The nanobody covered a largely helical surface of XkdN, where nonpolar side chains lay among many charged ones, mostly acidic, with a strand and loops at the margins.

Target sequence: MSMNENMSEEQILDQLFEAAERLPEENVRIQRLDLLLTLRGLTSSKVDQIRERCTIRKTVKGRTEEKVDTETFNALLISEATVKMNVRGLELSGWGDNRITGRMKLSGGEQAVRRMLLAGELDAVGDKVLELSGFGVEIEDLKN

Starting nanobody sequence: EVQLVESGGGLVQAGGSLRLSCVASGITGGLGYMAWYRQPPGNERDWVATIFTDKTNYADSVKGRFTVSRDNAKNTLYLQMNSLEPEDTATYYCWDWLYRIWGQGTLVTVSS

The predicted pose of the binder on its target:
Amino acid sequence: MSMNENMSEEQILDQLFEAAERLPEENVRIQRLDLLLTLRGLTSSKVDQIRERCTIRKTVKGRTEEKVDTETFNALLISEATVKMNVRGLELSGWGDNRITGRMKLSGGEQAVRRMLLAGELDAVGDKVLELSGFGVEIEDLKN
Amino acid sequence: EVQLVESGGGLVQAGGSLRLSCVASGITGGLGYMAWYRQPPGNERDWVATIFTDKTNYADSVKGRFTVSRDNAKNTLYLQMNSLEPEDTATYYCWDWLYRIWGQGTLVTVSS
Repeated sequence: MSMNENMSEEQILDQLFEAAERLPEENVRIQRLDLLLTLRGLTSSKVDQIRERCTIRKTVKGRTEEKVDTETFNALLISEATVKMNVRGLELSGWGDNRITGRMKLSGGEQAVRRMLLAGELDAVGDKVLELSGFGVEIEDLKN
Repeated sequence: EVQLVESGGGLVQAGGSLRLSCVASGITGGLGYMAWYRQPPGNERDWVATIFTDKTNYADSVKGRFTVSRDNAKNTLYLQMNSLEPEDTATYYCWDWLYRIWGQGTLVTVSS
């Protein structure tokens, strides 16, 4: 708890930027698979990038309509946020680890997520990734 | 096609209560990051409340009086409004972040 009271502007900014780069992490387990995931929160820009990749826009009679592929969105969130996997002592770098995708003949980690997780598991882990990414966080309003 | 439909608005005396509903159709897998907004007559839309999983947040003007909740089995978002004031008069909208869509709104009029 003790901090150096005489921090320079440079030291203060360095600490701020370092803290901003230190994204939250949490371990979750998929009980059915005895699979441990280490999840890391995603920045706002990364989440938006993923959402845009899953959005199809069509112009119908002068109106723009959006369709979002929710399963792909959750799968990409999970794949991107998983920084480590462990199953019975075997450590893997993530869903895109070649020992998974190569063996299953998949092109990316999100395909592995969709092939291996039940629909409810995909939803639950996706929600956890968004929570780690700050969705629902309360901002204290300091009046004055 | 995903659609949001609000209902439950009406005329109510100050101090009264109303419960608004927002039914989401065309959604699978439950409700995500959603919010209630309101637009007072002649003004811009103002944020009221946000819900994501079990986390809720409220605008200061409604904190303690309004409660947002949801029923995933019915794909329905709720706003319980208690201790209503004339300043709460507005058209209330629900909003879904993932789909970037609004409902058509439901009018709440609070009389003195």

Residues were numbered sequentially along each chain, without an antibody scheme. All structures and binding changes here were computational predictions, not observations. Each mutant was built from and compared with the incumbent, the best design up to that point.

## Mutant 1: L98I

The binder's L98, in CDR3, packed against target R51, V68 and F73, and its backbone hydrogen-bonded to R51. With L98I, the design ranked far worse. No reliable pose emerged, but isoleucine branches closer to the backbone than leucine and may have fitted poorly.

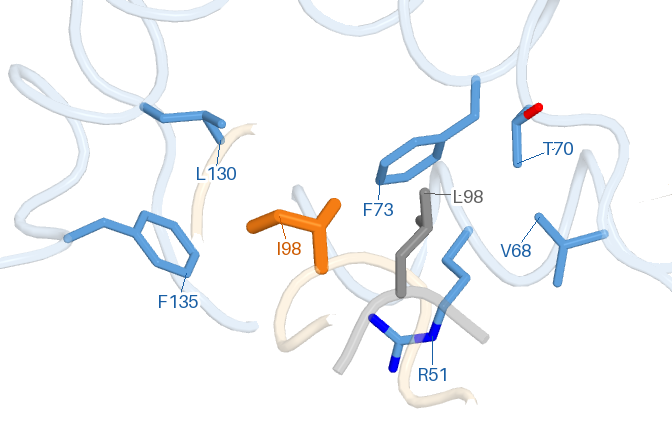
L98I beside R51, V68 and F73, with the old side chain gray, the new one orange and target residues blue. In every panel, a dashed line is a polar contact in that particular model; the text counts only contacts that most of the models share.

## Mutant 2: Y33D, F52I, N57P

Binder Y33, in CDR1, rested on target F135. In CDR2, F52 covered target D127, L130, E131 and F135, while N57 touched E138 and hydrogen-bonded to the G136 backbone. Predicted affinity decreased sharply. The model could not place the binder with confidence, and no single edit could be blamed.

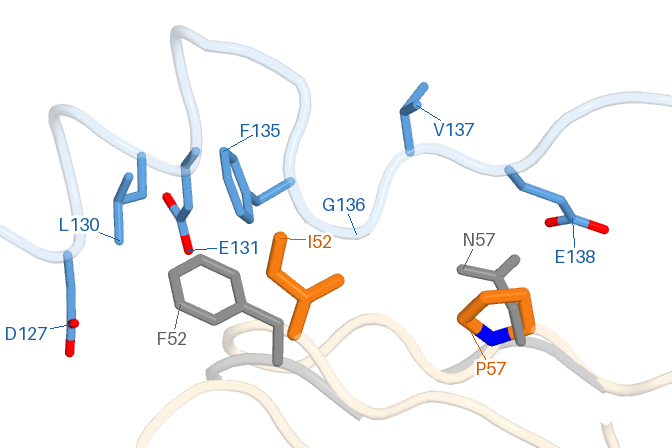
F52I and N57P, overlaid on the earlier pose, near target L130, F135 and G136.

## Mutant 3: F52P

This edit replaced only the binder ring spanning target D127, L130, E131 and F135. The mutant was expected to be a much weaker binder. Its pose was uncertain; proline probably lacked the reach to cover this patch and may have distorted the backbone.

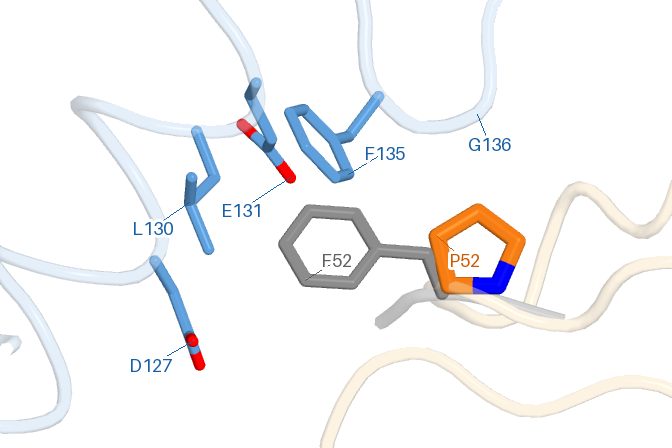
F52P, overlaid on the earlier pose, near target D127, L130, E131 and F135.

## Mutant 4: G30R

Binder G30, in CDR1, had no lasting contact with the target. With arginine there, predicted affinity increased, and the mutant became the incumbent. R30 formed salt bridges with target D123 and D127 and hydrogen-bonded to the D123 backbone. Its long, positive side chain apparently exploited acids a helical turn apart.

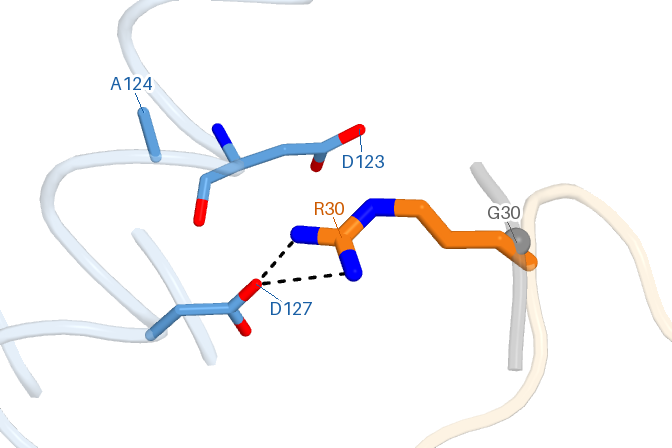
G30R beside target D123 and D127.

## Mutant 5: L98I

Alongside R30, isoleucine again replaced the binder leucine touching target R51, V68 and F73. The modelled interaction got much weaker. I98 kept the backbone bond to R51, but the pose shifted and its side chain met F73, L130 and F135. Binder F52 lost target D127, L130 and E131, suggesting that a local misfit had spread across the interface.

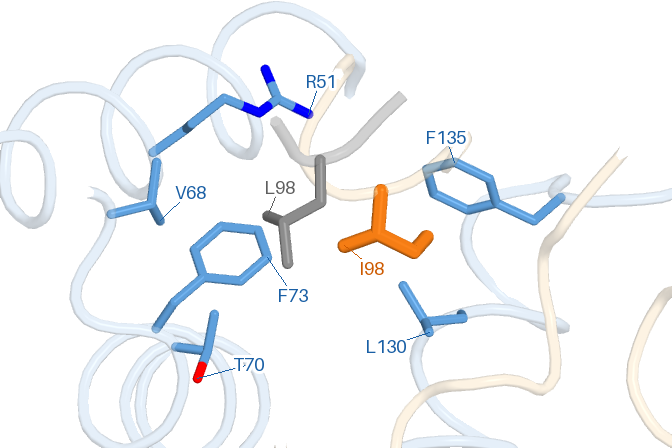
L98I among target R51, F73, L130 and F135.

## Mutant 6: Y99Q

Binder Y99, in CDR3, lay against target V68 and hydrogen-bonded to T70. The mutant ranked better, so Y99Q joined G30R in the incumbent. Glutamine still packed on V68 but exchanged the T70 bond for one to the V68 backbone. A flexible amide probably suited this strand better than a bulky ring.

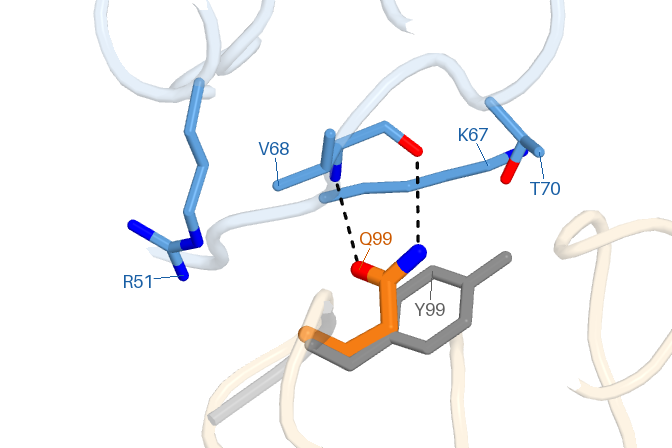
Y99Q beside target V68 and T70.

## Mutant 7: F52L, T56I, L98I

Binder F52 covered target D127, L130, E131 and F135; T56, in CDR2, had no steady partner; and L98 now touched T70 as well as R51, V68 and F73. Predicted affinity decreased steeply. L52 reached only F135, I56 found no partner, and I98 stopped packing on R51 and T70. Thinner packing in both places was a plausible cause.

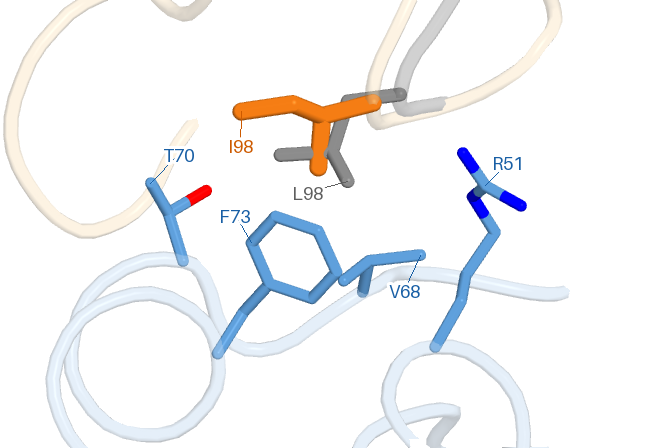
L98I near target R51, V68, T70 and F73.

## Mutant 8: F52L

Here only the binder phenylalanine over target D127, L130, E131 and F135 changed. The design ranked worse. L52 retained all but D127, and binder K55 lost target G136. In this setting, the smaller side chain seemed to cover the patch less fully.

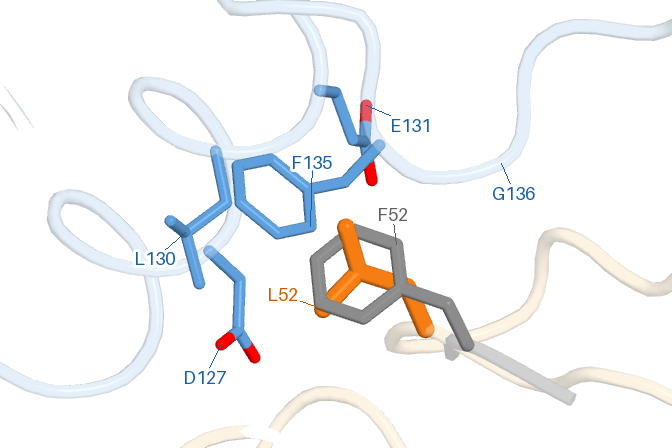
F52L beside target D127, L130, E131 and F135.

## Mutant 9: F52K, T53D, L98Y

Binder F52 and its CDR2 neighbour T53 both touched target D127, while L98 sat against R51, V68, T70 and F73. A far weaker binder was predicted. No dependable pose resulted. Lysine over nonpolar residues, aspartate beside an acid, or crowding by tyrosine could each have contributed.

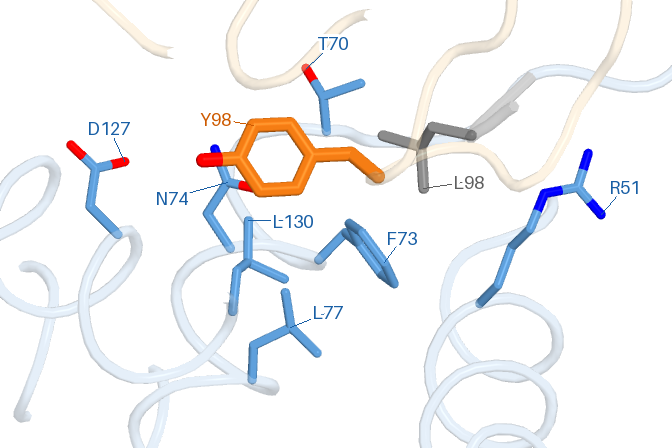
L98Y near target R51, F73 and N74.

## Mutant 10: R30L, Y33N, L98N

Binder R30 paired with target D123 and D127, Y33 touched F135, and L98 packed around V68 and F73. The modelled interaction got far weaker. The pose was unresolved, but the edits had removed a complementary charge and put polar amides at nonpolar contacts, all plausibly costly.

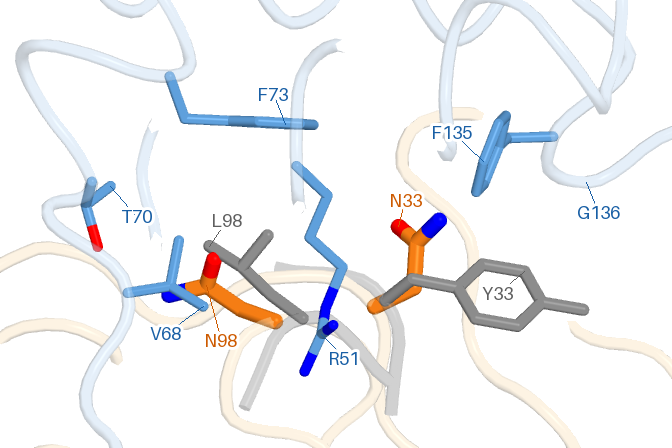
L98N and Y33N, overlaid on the earlier pose, near target V68, F73 and F135.

## Mutant 11: R30H, Q99W, R100W

Binder R30 bridged target D123 and D127, and Q99 bonded to the V68 backbone. R100, in CDR3, formed a salt bridge with target D48 and packed on R51 despite their like charges. This combination ranked far worse and yielded no trustworthy pose. Mostly neutral histidine and bulky tryptophans were unlikely to reproduce those polar contacts.

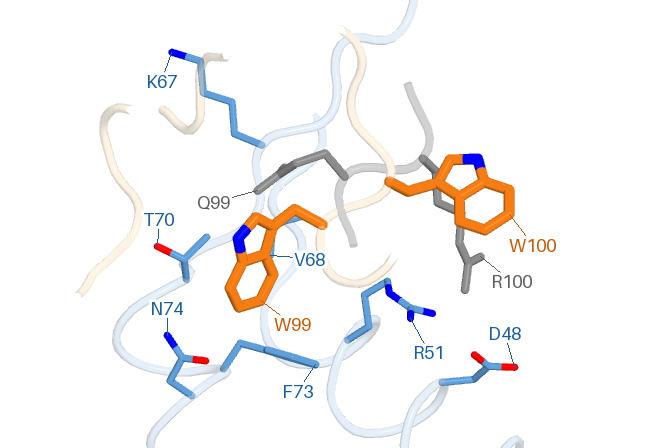
Q99W and R100W near target D48, R51 and V68.

## Mutant 12: K55L, N57Y, R100W

In CDR2, binder K55 touched target E131 and G136, and N57 only grazed G136, V137 and E138. R100 paired with target D48. Predicted affinity decreased greatly. Y57 packed on G136 and E138 and bonded to the G136 backbone, but L55 and W100 made no stable contact. Losing positive charges near target acids probably outweighed any gain.

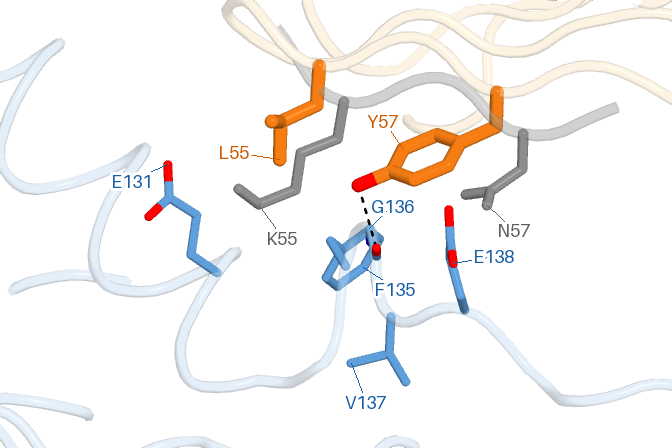
N57Y and K55L near target E131, G136 and E138.

## Mutant 13: L98I

With R30 and Q99 in place, this edit altered the binder leucine touching target R51, V68, T70 and F73. The mutant was expected to be a weaker binder. I98 held V68 and F73 but lost T70 and R51, backbone bond included, while binder W97 traded F73 for R51. Side-chain shape again seemed to matter beyond hydrophobicity.

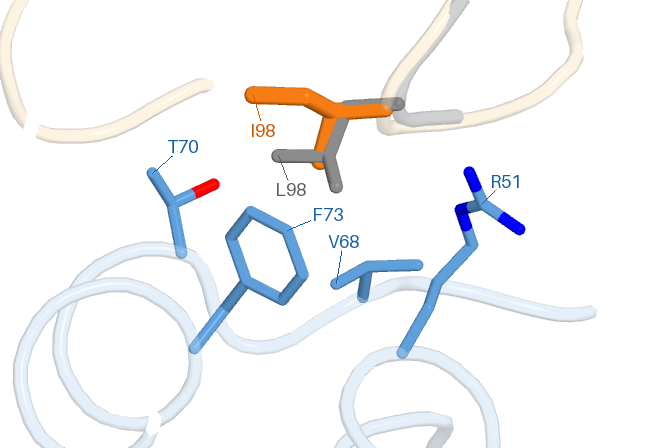
L98I beside target R51, V68, T70 and F73.

## Mutant 14: Y33N, L98I, R100F

These edits replaced the binder's partners for target F135 (Y33), V68 and F73 (L98), and D48 (R100). The design ranked far worse, with no credible pose. L98I had already fared poorly alone, so the other edits' effects remained unknown.

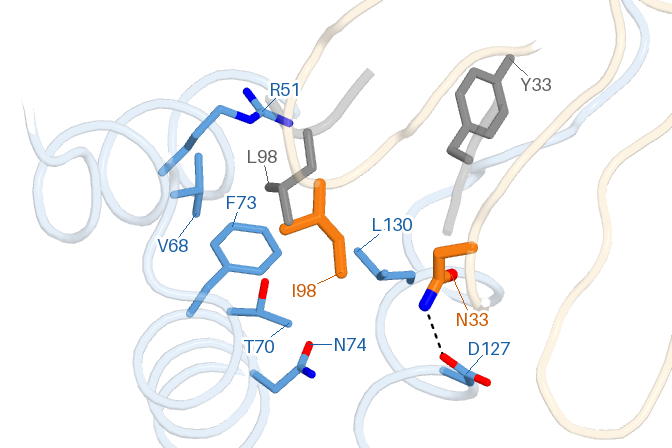
L98I and Y33N near target R51, F73 and L130.

## Mutant 15: G32Q, F52L, T53G

Binder G32, in CDR1, had no consistent contact; F52 covered target D127, L130, E131 and F135; and T53 touched D127. The modelled interaction got stronger, and the incumbent took all three edits. Q32 hydrogen-bonded to target N74 and D127 and packed on L130. L52 kept phenylalanine's contacts, while G53 merely brushed D127. Binder T28 gained hydrogen bonds to target K67 and the T70 backbone. Since F52L alone had ranked worse, its neighbours may have compensated or helped it settle, but no edit could be credited separately.

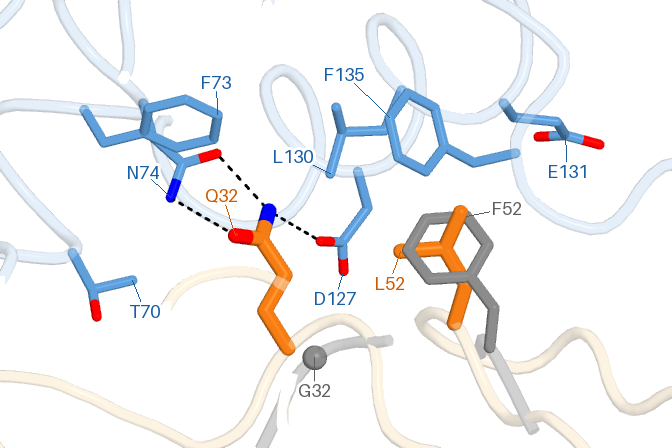
F52L and G32Q among target N74, D127, L130 and F135.

## Mutant 16: Q32R

Binder Q32 bonded to target N74 and D127 and leaned on L130. With arginine, predicted affinity decreased, and the incumbent stayed. R32 kept N74 and L130, formed salt bridges with D123 and D127, and bonded to the L122 and D123 backbones. However, binder T28 lost its bonds to target K67 and T70. The longer side chain may have displaced CDR1 to reach acids that R30 already served.

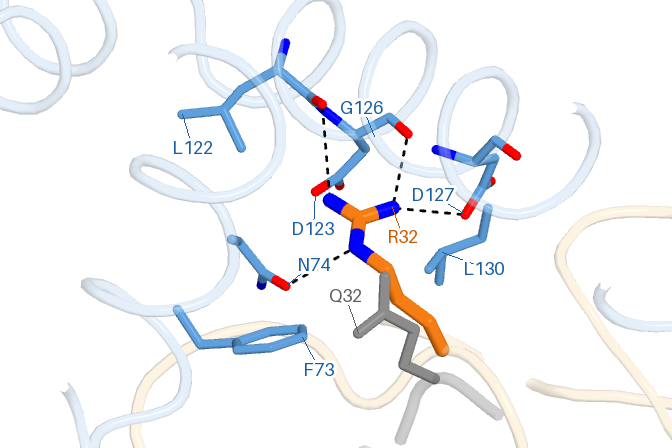
Q32R among target N74, D123, D127 and L130.

## What the predictions favored

The best design was mutant 15, which carried G30R, G32Q, F52L, T53G and Y99Q. It ranked far better than the start, with a confidently modelled interface.

Final sequence: EVQLVESGGGLVQAGGSLRLSCVASGITGRLQYMAWYRQPPGNERDWVATILGDKTNYADSVKGRFTVSRDNAKNTLYLQMNSLEPEDTATYYCWDWLQRIWGQGTLVTVSS

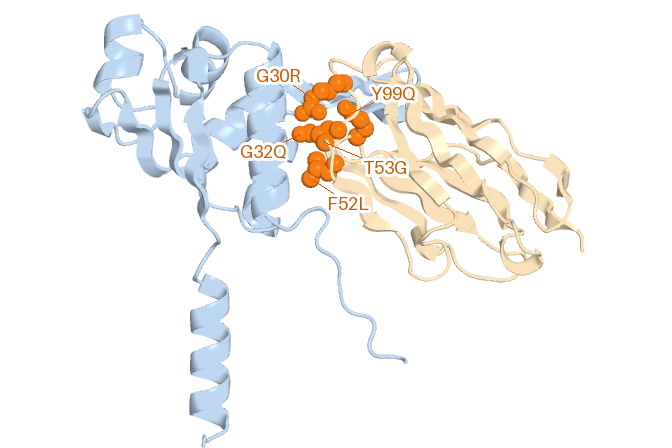
The final complex, with the target pale blue, the binder pale orange and side chains differing from the start as orange spheres.

The predictions favored nonpolar packing at the centre: binder L98 against target V68 and F73, W97 (never edited) against V47, F73 and F135, and Y33 against F135. Position 52 suited a sizeable hydrophobic residue over target L130 and F135, with leucine favored only alongside Q32 and G53.

Around this core, they favored arginine at binder position 30 for target D123 and D127, glutamine at 32 for N74 and D127, and glutamine at 99 for the V68 backbone. Binder K55 and R100 paired with target E131 and D48, although neither was tested alone.

The changes to avoid, by these predictions, were isoleucine at binder position 98, proline at 52, a second arginine at 32, and combinations that removed charge pairs or made the central contacts polar.